Engineer: The target is a DinI family protein: MRIEIMLVKNQKTSQSVVDAFREEVDKRVIALFPNAVVQVRQGSYNKIEMPGVEVDEDRRRLNDLLQNVWADDSWLH

The starting nanobody, numbered sequentially along its chain, is: EVQLLESGGGEVQPGGSLRLSCAASGFTFSKYSMSWYRQAPGKQREWVSTIGNIPFTDYAESVKGRFTISRDNAKNTLYLQMSSLRAEDTAVYYCAKSKEADTISYNPDNHYWGQGTLVTVKP

In silico complex, binder last:
């Protein structure tokens, strides 16, 4: 299972913000899927890919998790 | 072959509401993330909202709390419920389909586009 996230590179997404986001997503994903691999990169646009997540319920759980992190600034600590 | 047809635009007073629809065909609707963009006269097209092929929604800060994106996969239709409309919401609204299945992309170059529907909020 692999989750690939691209965070848009701008003045608000410093390296420390990216690192905090990666750490929070990795923590929450591993709690649900211990064998998952999370990659977070910066680029020109936001993007989320979940290649190899074939079960619809697993995809739903991942989307709900990402929704919560995406909307919650607490991971910036 | 990919076809996106927006409807539901029109004139509305400030504080009013509209619901936009985008009828989709030519692809398996349920496998793709969908977005709304808008373009005001003389401005660049800007992102408004995105809904994933599984429940994931995201909104531009300027529309949070006022707009609600939704989809009906049985009807192959994307919706945007707009409320508390303001003059600055006046724009042509575009339905957008991601080019890749199972992907939520904010890159405009990775989208197919509808023809647009005009929303005018009269002062």
């Amino acid at each position: 299972m692999r989750i690939e996230i691209m965070l848009v590179k701008n003045q608000k997404t410093s390296q420390s913000v990216v690192d905090a986001f990666r750490e929070e997503v990795d923590k929450r994903v591993i709690a649900l899927f211990p064998n998952a691999v999370v990659q977070v990169r910066q680029g020109s646009y936001n993007k989320i890919e979940m290649p190899g997540v074939e079960v619809d319920e697993d995809r739903r759980r991942l989307n709900d998790l990402l929704q919560n992190v995406w909307a919650d600034d607490s991971w910036l600590h | 072959e990919v076809q996106l047809l927006e409807s539901g635009g029109g004139e509305v007073q400030p504080g009013g509401s509209l619901r936009l629809s985008c009828a989709a065909s030519g692809f398996t609707f349920s496998k793709y993330s969908m977005s709304w963009y808008r373009q005001a006269p003389g401005k660049q097209r800007e992102w408004v909202s995105t809904i994933g092929n599984i429940p994931f929604t995201d909104y531009a800060e300027s529309v949070k709390g006022r707009f609600t994106i939704s989809r009906d996969n049985a009807k192959n239709t994307l919706y945007l419920q707009m409320s508390s409309l303001r003059a600055e919401d006046t724009a042509v609204y575009y339905c957008a389909k991601s080019k890749e299945a199972d992907t939520i992309s904010y890159n405009p170059d990775n989208h197919y586009w509808g023809q647009g529907t005009l929303v005018t909020v009269k002062p």

Analyst: Every structure and binding effect here is computed rather than measured.

Engineer: The first round makes N53L, F56L and S105N in the binder. F56 rests against target I48, N63, L66, Q67 and W70; N53 grazes target R59, and S105 target N46 and K47. Is binding increased, decreased or unchanged?

Analyst: Predicted binding decreases, and no reliable pose emerges. Leucine may cover the patch less fully than phenylalanine. The starting design remains the template.

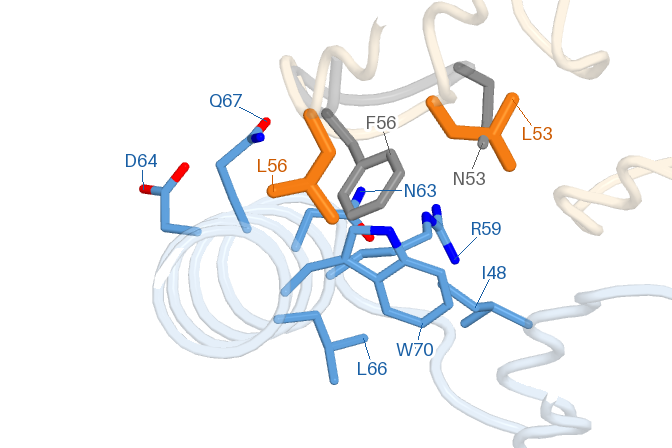
F56L and N53L overlaid on the template pose near target I48, R59 and W70, with old side chains gray, new ones orange and target residues blue. These views use one predicted model apiece and draw its polar contacts as dashes; the description keeps to bonds found in a majority of the models.

Engineer: Next come P55Y, F56V and Y106L. Beside F56, P55 brushes target N63 and D64; Y106 meets target N46 through packing and a backbone hydrogen bond. Which way does affinity shift?

Analyst: Downward, in the prediction, with the pose uncertain. Removing the rings at 56 and 106 may cost packing.

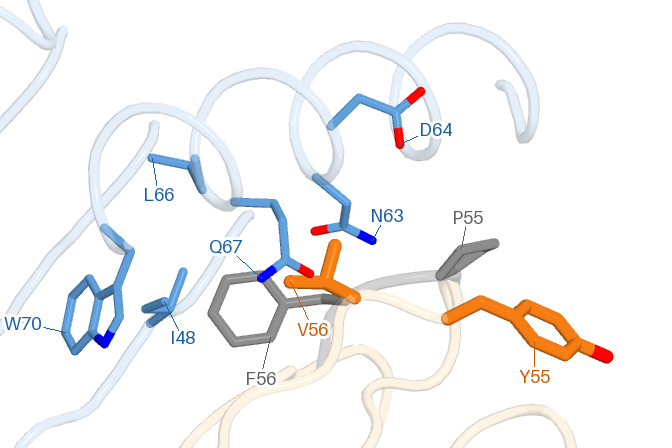
F56V and P55Y on the template pose, near target N63, D64 and W70.

Engineer: I54 lies against target R59, R60 and N63, I104 pairs backbones with target I48, and P108 touches target Y45. Would I54R, I104E and P108S disrupt binding?

Analyst: Yes, modelled binding weakens. The placement is unclear, but arginine beside two target arginines could be repelled.

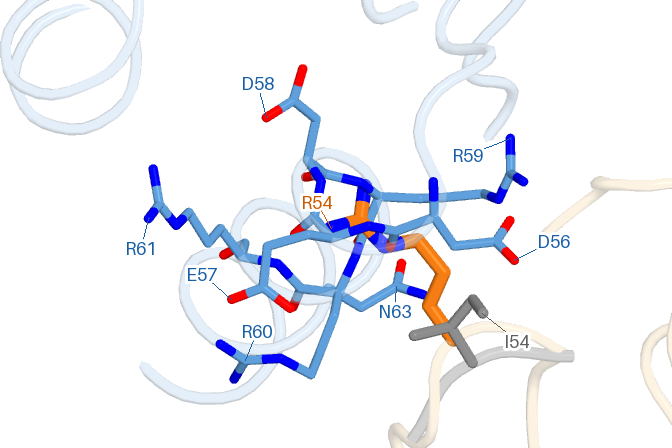
I54R on the template pose, near target R59, R60 and N63.

Engineer: How would you classify F56M, T103A and Y106F? F56 covers the target's L66 patch, T103 contacts its K47 and E49, and Y106 its N46.

Analyst: As decreased predicted binding, without a dependable pose. Flexible methionine may replace a flat ring poorly, though its effect isn't isolated.

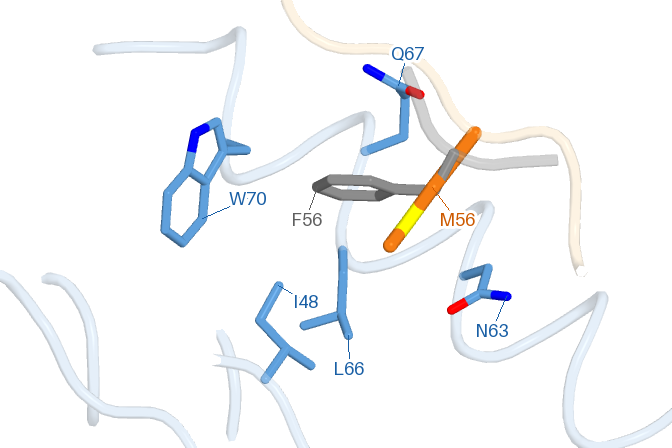
F56M on the template pose, near target I48, L66 and W70.

Engineer: S98 has no lasting target contact, and S105 only skims target N46 and K47. Where do S98D and S105D move affinity?

Analyst: Sharply upward, as computed, and both substitutions join the template. D105 packs against target K47 and forms a salt bridge with it. That charge pairing is the likely reason, although D98, still without steady contact, could contribute indirectly.

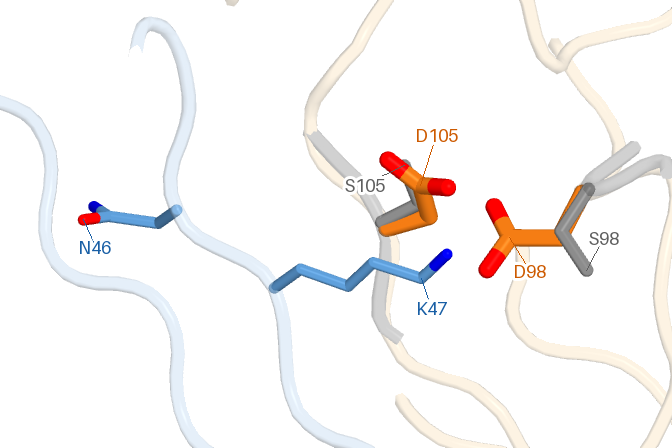
S105D and S98D, with target N46 and K47.

Engineer: In this template, D102 forms a salt bridge with target R59, and I104 both packs and pairs backbones with target I48. Would D102G and I104T disrupt binding?

Analyst: Yes, severely, and the prediction settles on no pose. Glycine cannot keep the bridge, and threonine probably offers I48 less hydrophobic surface.

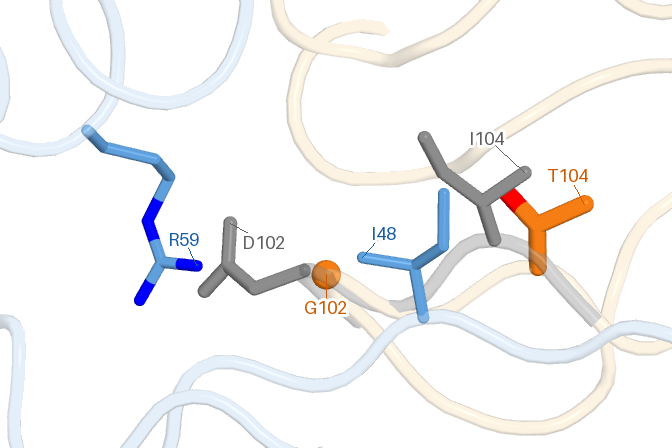
I104T and D102G on the template pose, with target I48 and R59.

Engineer: I54K and P108S replace the residues lying against the target's R59, R60 and N63, and its Y45, respectively. Is binding increased, decreased or unchanged?

Analyst: Greatly decreased, in the model. K54 contacts target D56 and R59 but leaves R60 and N63, while S108 loses Y45. Reduced packing in both loops plausibly explains it.

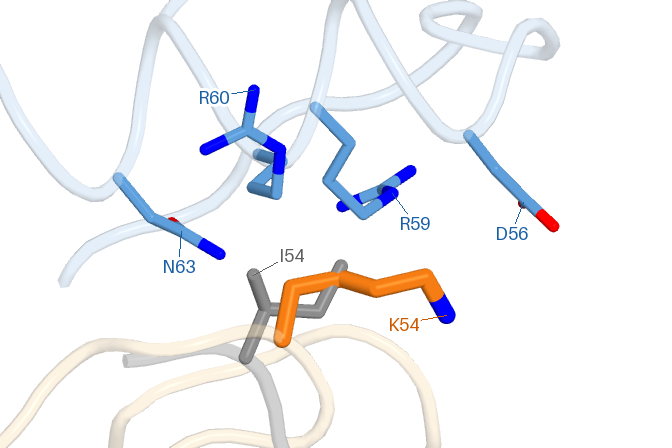
I54K with target D56, R59, R60 and N63.

Engineer: Predict the direction for I54H, Y106Q and N107W. I54 sits against the target's arginine pair, Y106 against its N46, and N107 against its Y45.

Analyst: Steeply downward for expected affinity. Without a trustworthy pose, the contacts can't say which substitution matters.

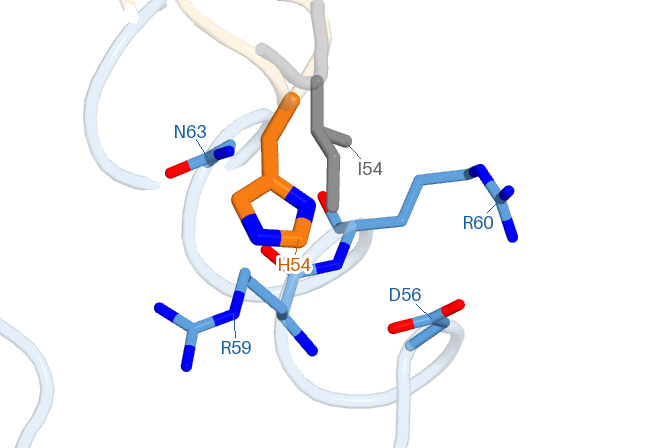
I54H on the template pose, near target R59, R60 and N63.

Engineer: Would P55G, T57I and D102Y disrupt binding? P55 lightly touches target N63 and D64, T57's backbone hydrogen-bonds to target Q67, and D102 pairs with target R59.

Analyst: No, they enhance predicted binding, and all three enter the template. G55 has no steady contact, I57 keeps the backbone bond, and Y102 lies against R59 without the salt bridge. Binder I54 stops packing against N63. An aromatic face can suit arginine, and glycine may relax the loop, but neither effect is isolated.

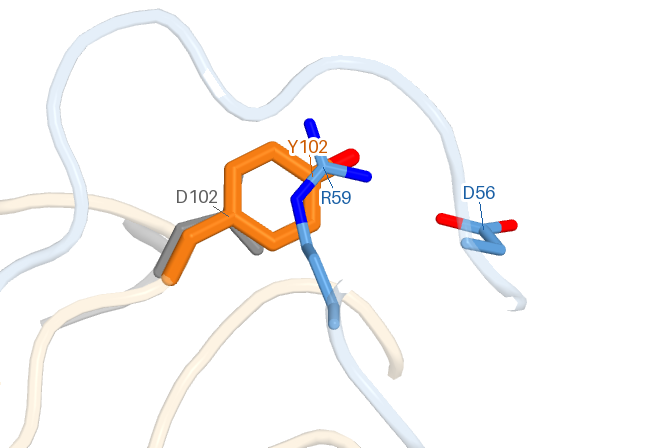
D102Y with target D56 and R59.

Engineer: Classify Y102F, I104V and N107I. The old residues contact target R59, I48 and Y45, respectively.

Analyst: A large decrease in computed binding, with no reliable placement. The tyrosine hydroxyl, isoleucine's extra carbon or the asparagine amide could each matter.

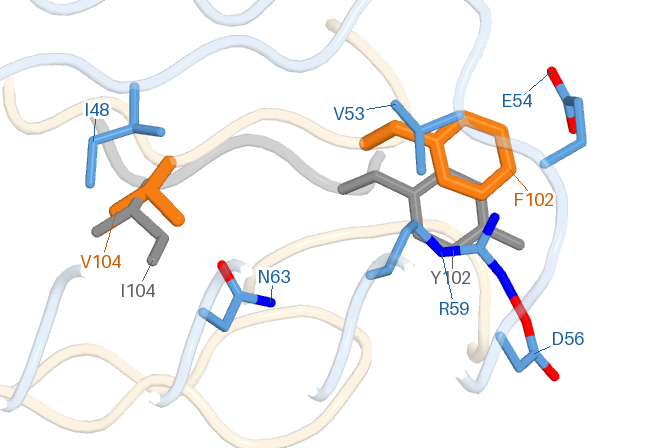
Y102F and I104V with target I48, D56 and R59.

Engineer: F56 spans the target patch that includes I48 and W70, and Y102 leans on target R59. Which way do F56I and Y102D shift affinity?

Analyst: Far downward, by prediction. I56 keeps only target N63, and binder D58 loses its hydrogen bond to W70. D102 regains the R59 salt bridge, which apparently cannot offset the lost packing.

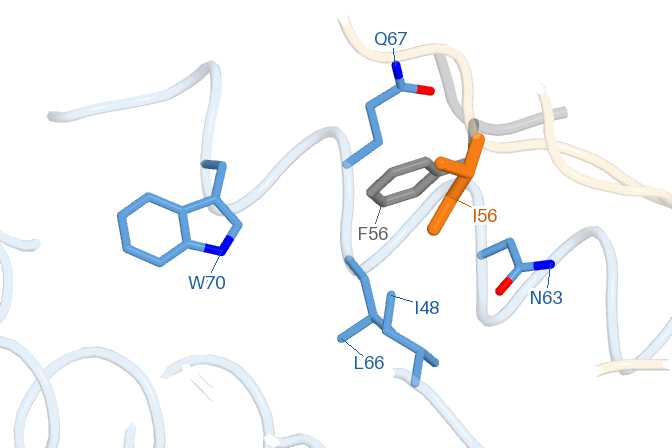
F56I with target I48, N63, L66, Q67 and W70.

Engineer: Would D58G and Y102L disrupt binding? Binder D58 hydrogen-bonds to target W70, while Y102 covers target R59.

Analyst: Yes, modelled binding falls heavily, leaving the pose unresolved. Losing the hydrogen-bonding side chain, the ring or both may be responsible.

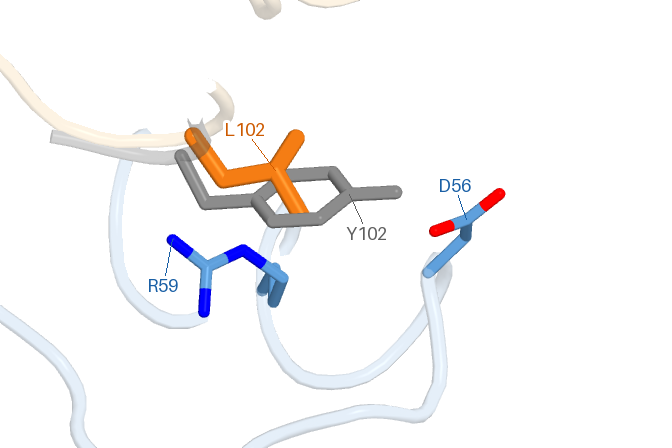
Y102L with target D56 and R59.

Engineer: I57, I104 and Y106 make backbone hydrogen bonds to target Q67, I48 and N46. Do I57L, I104F and Y106W increase binding, decrease it or leave it unchanged?

Analyst: They greatly decrease predicted binding, and no clear pose remains. Bulkier rings might keep the binder's backbone from lining up with the target strand.

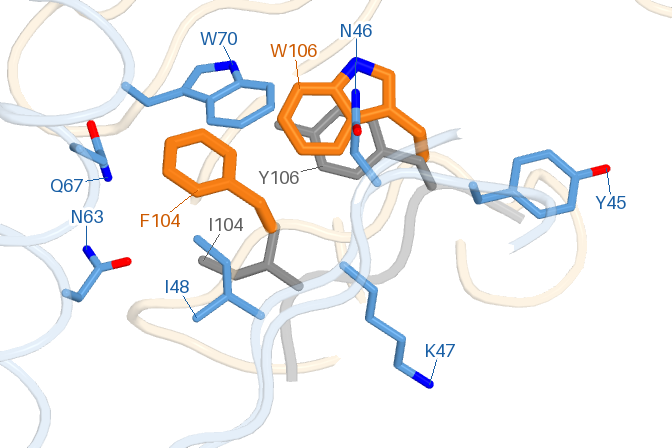
I104F and Y106W with target Y45, N46, K47 and I48.

Engineer: Where does affinity go with D58W, D105W and P108I? The old residues engage target W70, K47 and Y45, respectively.

Analyst: It is expected to drop sharply. The geometry is uncertain, but tryptophan cannot reproduce the K47 salt bridge, and two large rings may crowd the interface.

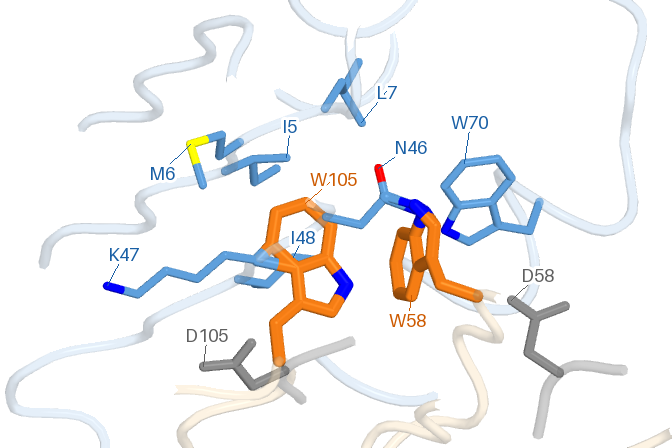
D105W and D58W with target N46, K47 and W70.

Engineer: Binder D58 bonds to target W70, T103 touches target K47, and I104 lies along target I48. Would D58E, T103N and I104R disrupt binding?

Analyst: Yes, strongly, according to the prediction, which gives no firm pose. Charged arginine may be a poor partner for hydrophobic I48.

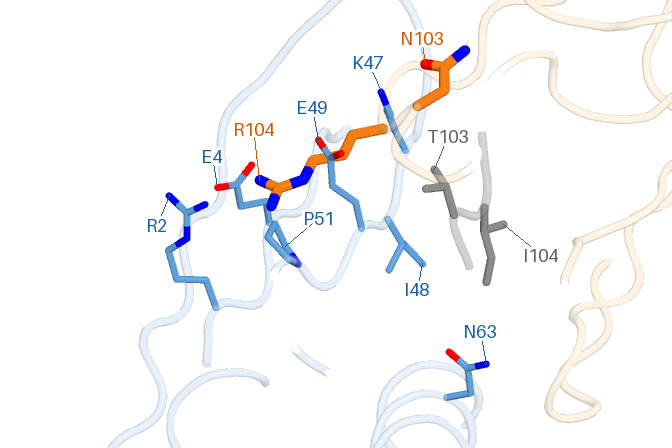
I104R and T103N on the template pose, near target K47, I48 and E49.

Engineer: Classify I54L, F56Q and Y106Q. I54 now touches target R60 and makes a backbone bond to target N63; F56 covers the target's L66 patch, and Y106 its N46.

Analyst: Computed binding is greatly decreased, with no dependable pose. Polar glutamines probably can't replace the packing of two aromatic rings.

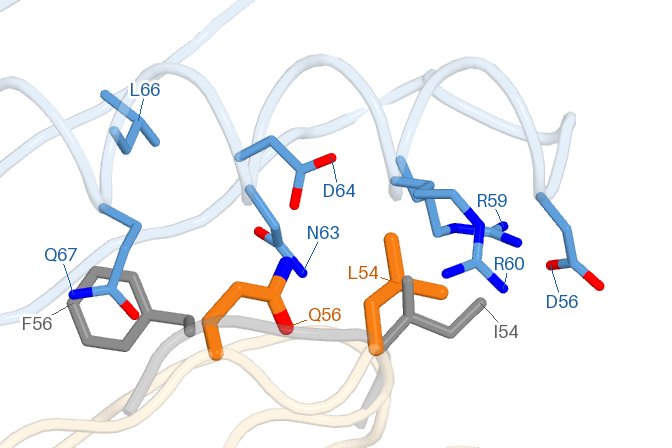
F56Q and I54L on the template pose, near target R60, N63 and L66.

Engineer: I57's backbone bonds to target Q67, and D105 pairs with target K47. Which direction for I57E and D105S?

Analyst: Predicted affinity drops steeply, and the placement is unclear. Serine cannot form the salt bridge, which fits the earlier gain with aspartate, though I57E may also hurt.

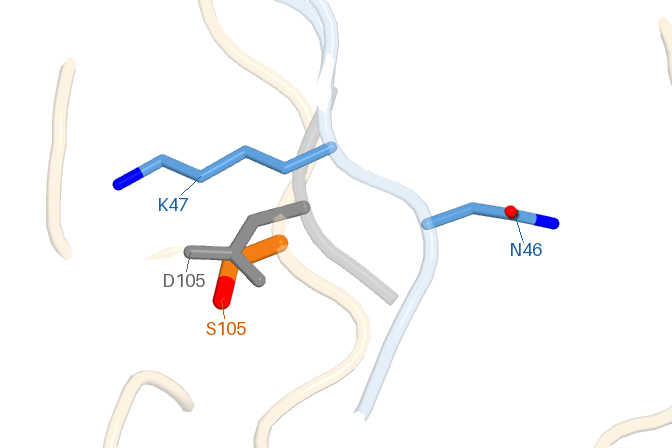
D105S on the template pose, with target N46 and K47.

Engineer: Would I54L and P108Y disrupt binding? I54 contacts target R60 and N63, and P108 rests on target Y45.

Analyst: Yes, modelled binding weakens. L54 keeps the backbone bond and packs against target R59, R60 and N63, but Y108 only grazes Y45. Losing proline's fit or rigidity may outweigh leucine's added contacts.

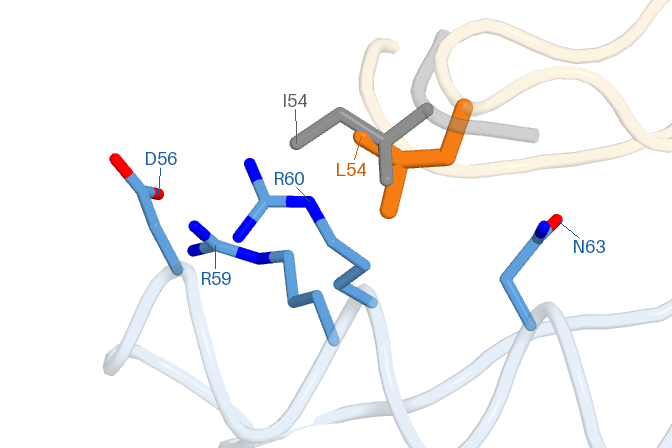
I54L with target R59, R60 and N63.

Engineer: Binder D58 hydrogen-bonds to target W70, and E100 sits near the similarly charged target E49. With D58V and E100K, is binding increased, decreased or unchanged?

Analyst: Decreased, in the prediction. K100 forms a salt bridge with E49, but V58 hardly reaches W70. The new charge pair seemingly doesn't repay the lost hydrogen bond, though neither substitution appears alone.

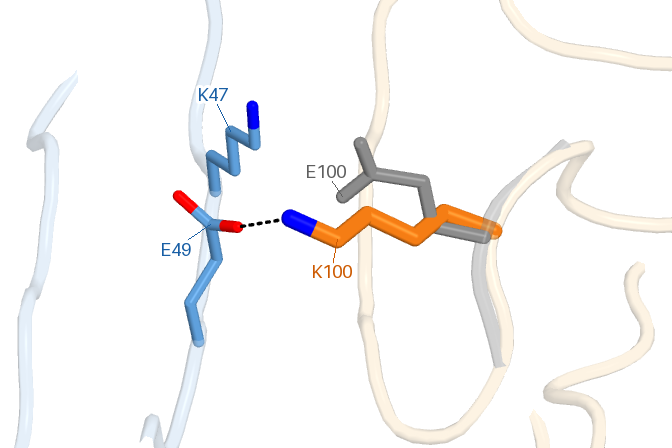
E100K with target K47 and E49.

Engineer: Which design comes out best overall?

Analyst: The template carrying P55G, T57I, S98D, D102Y and S105D. Its predicted binding is far better than the start's, with moderate confidence in the interface: EVQLLESGGGEVQPGGSLRLSCAASGFTFSKYSMSWYRQAPGKQREWVSTIGNIGFIDYAESVKGRFTISRDNAKNTLYLQMSSLRAEDTAVYYCAKDKEAYTIDYNPDNHYWGQGTLVTVKP

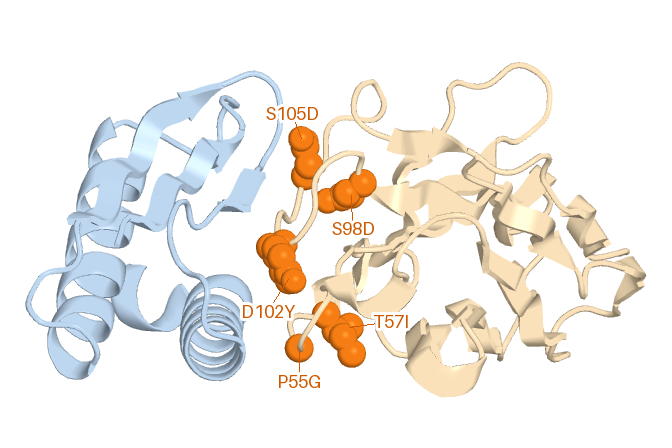
The final complex, with the target pale blue, the binder pale orange and side chains differing from the start as orange spheres.

Engineer: What does this target want from a binder?

Analyst: The predictions favor a grip by two loops. Against the target helix, CDR2 supplies phenylalanine at 56 for the patch around target L66 and W70, aspartate at 58 to hydrogen-bond W70, isoleucine at 54 against target R60, and a backbone bond from 57 to target Q67.

In CDR3, they favor I104 and Y106 pairing backbones with target I48 and N46, aspartate at 105 for target K47, tyrosine at 102 against target R59, and N107 and P108 against target Y45.

They disfavor designs that remove the ring at 56, lose either aspartate, put positive charge at 54, change the size or polarity of 104, or replace P108. Because substitutions always come in groups here, each single-position preference remains an inference.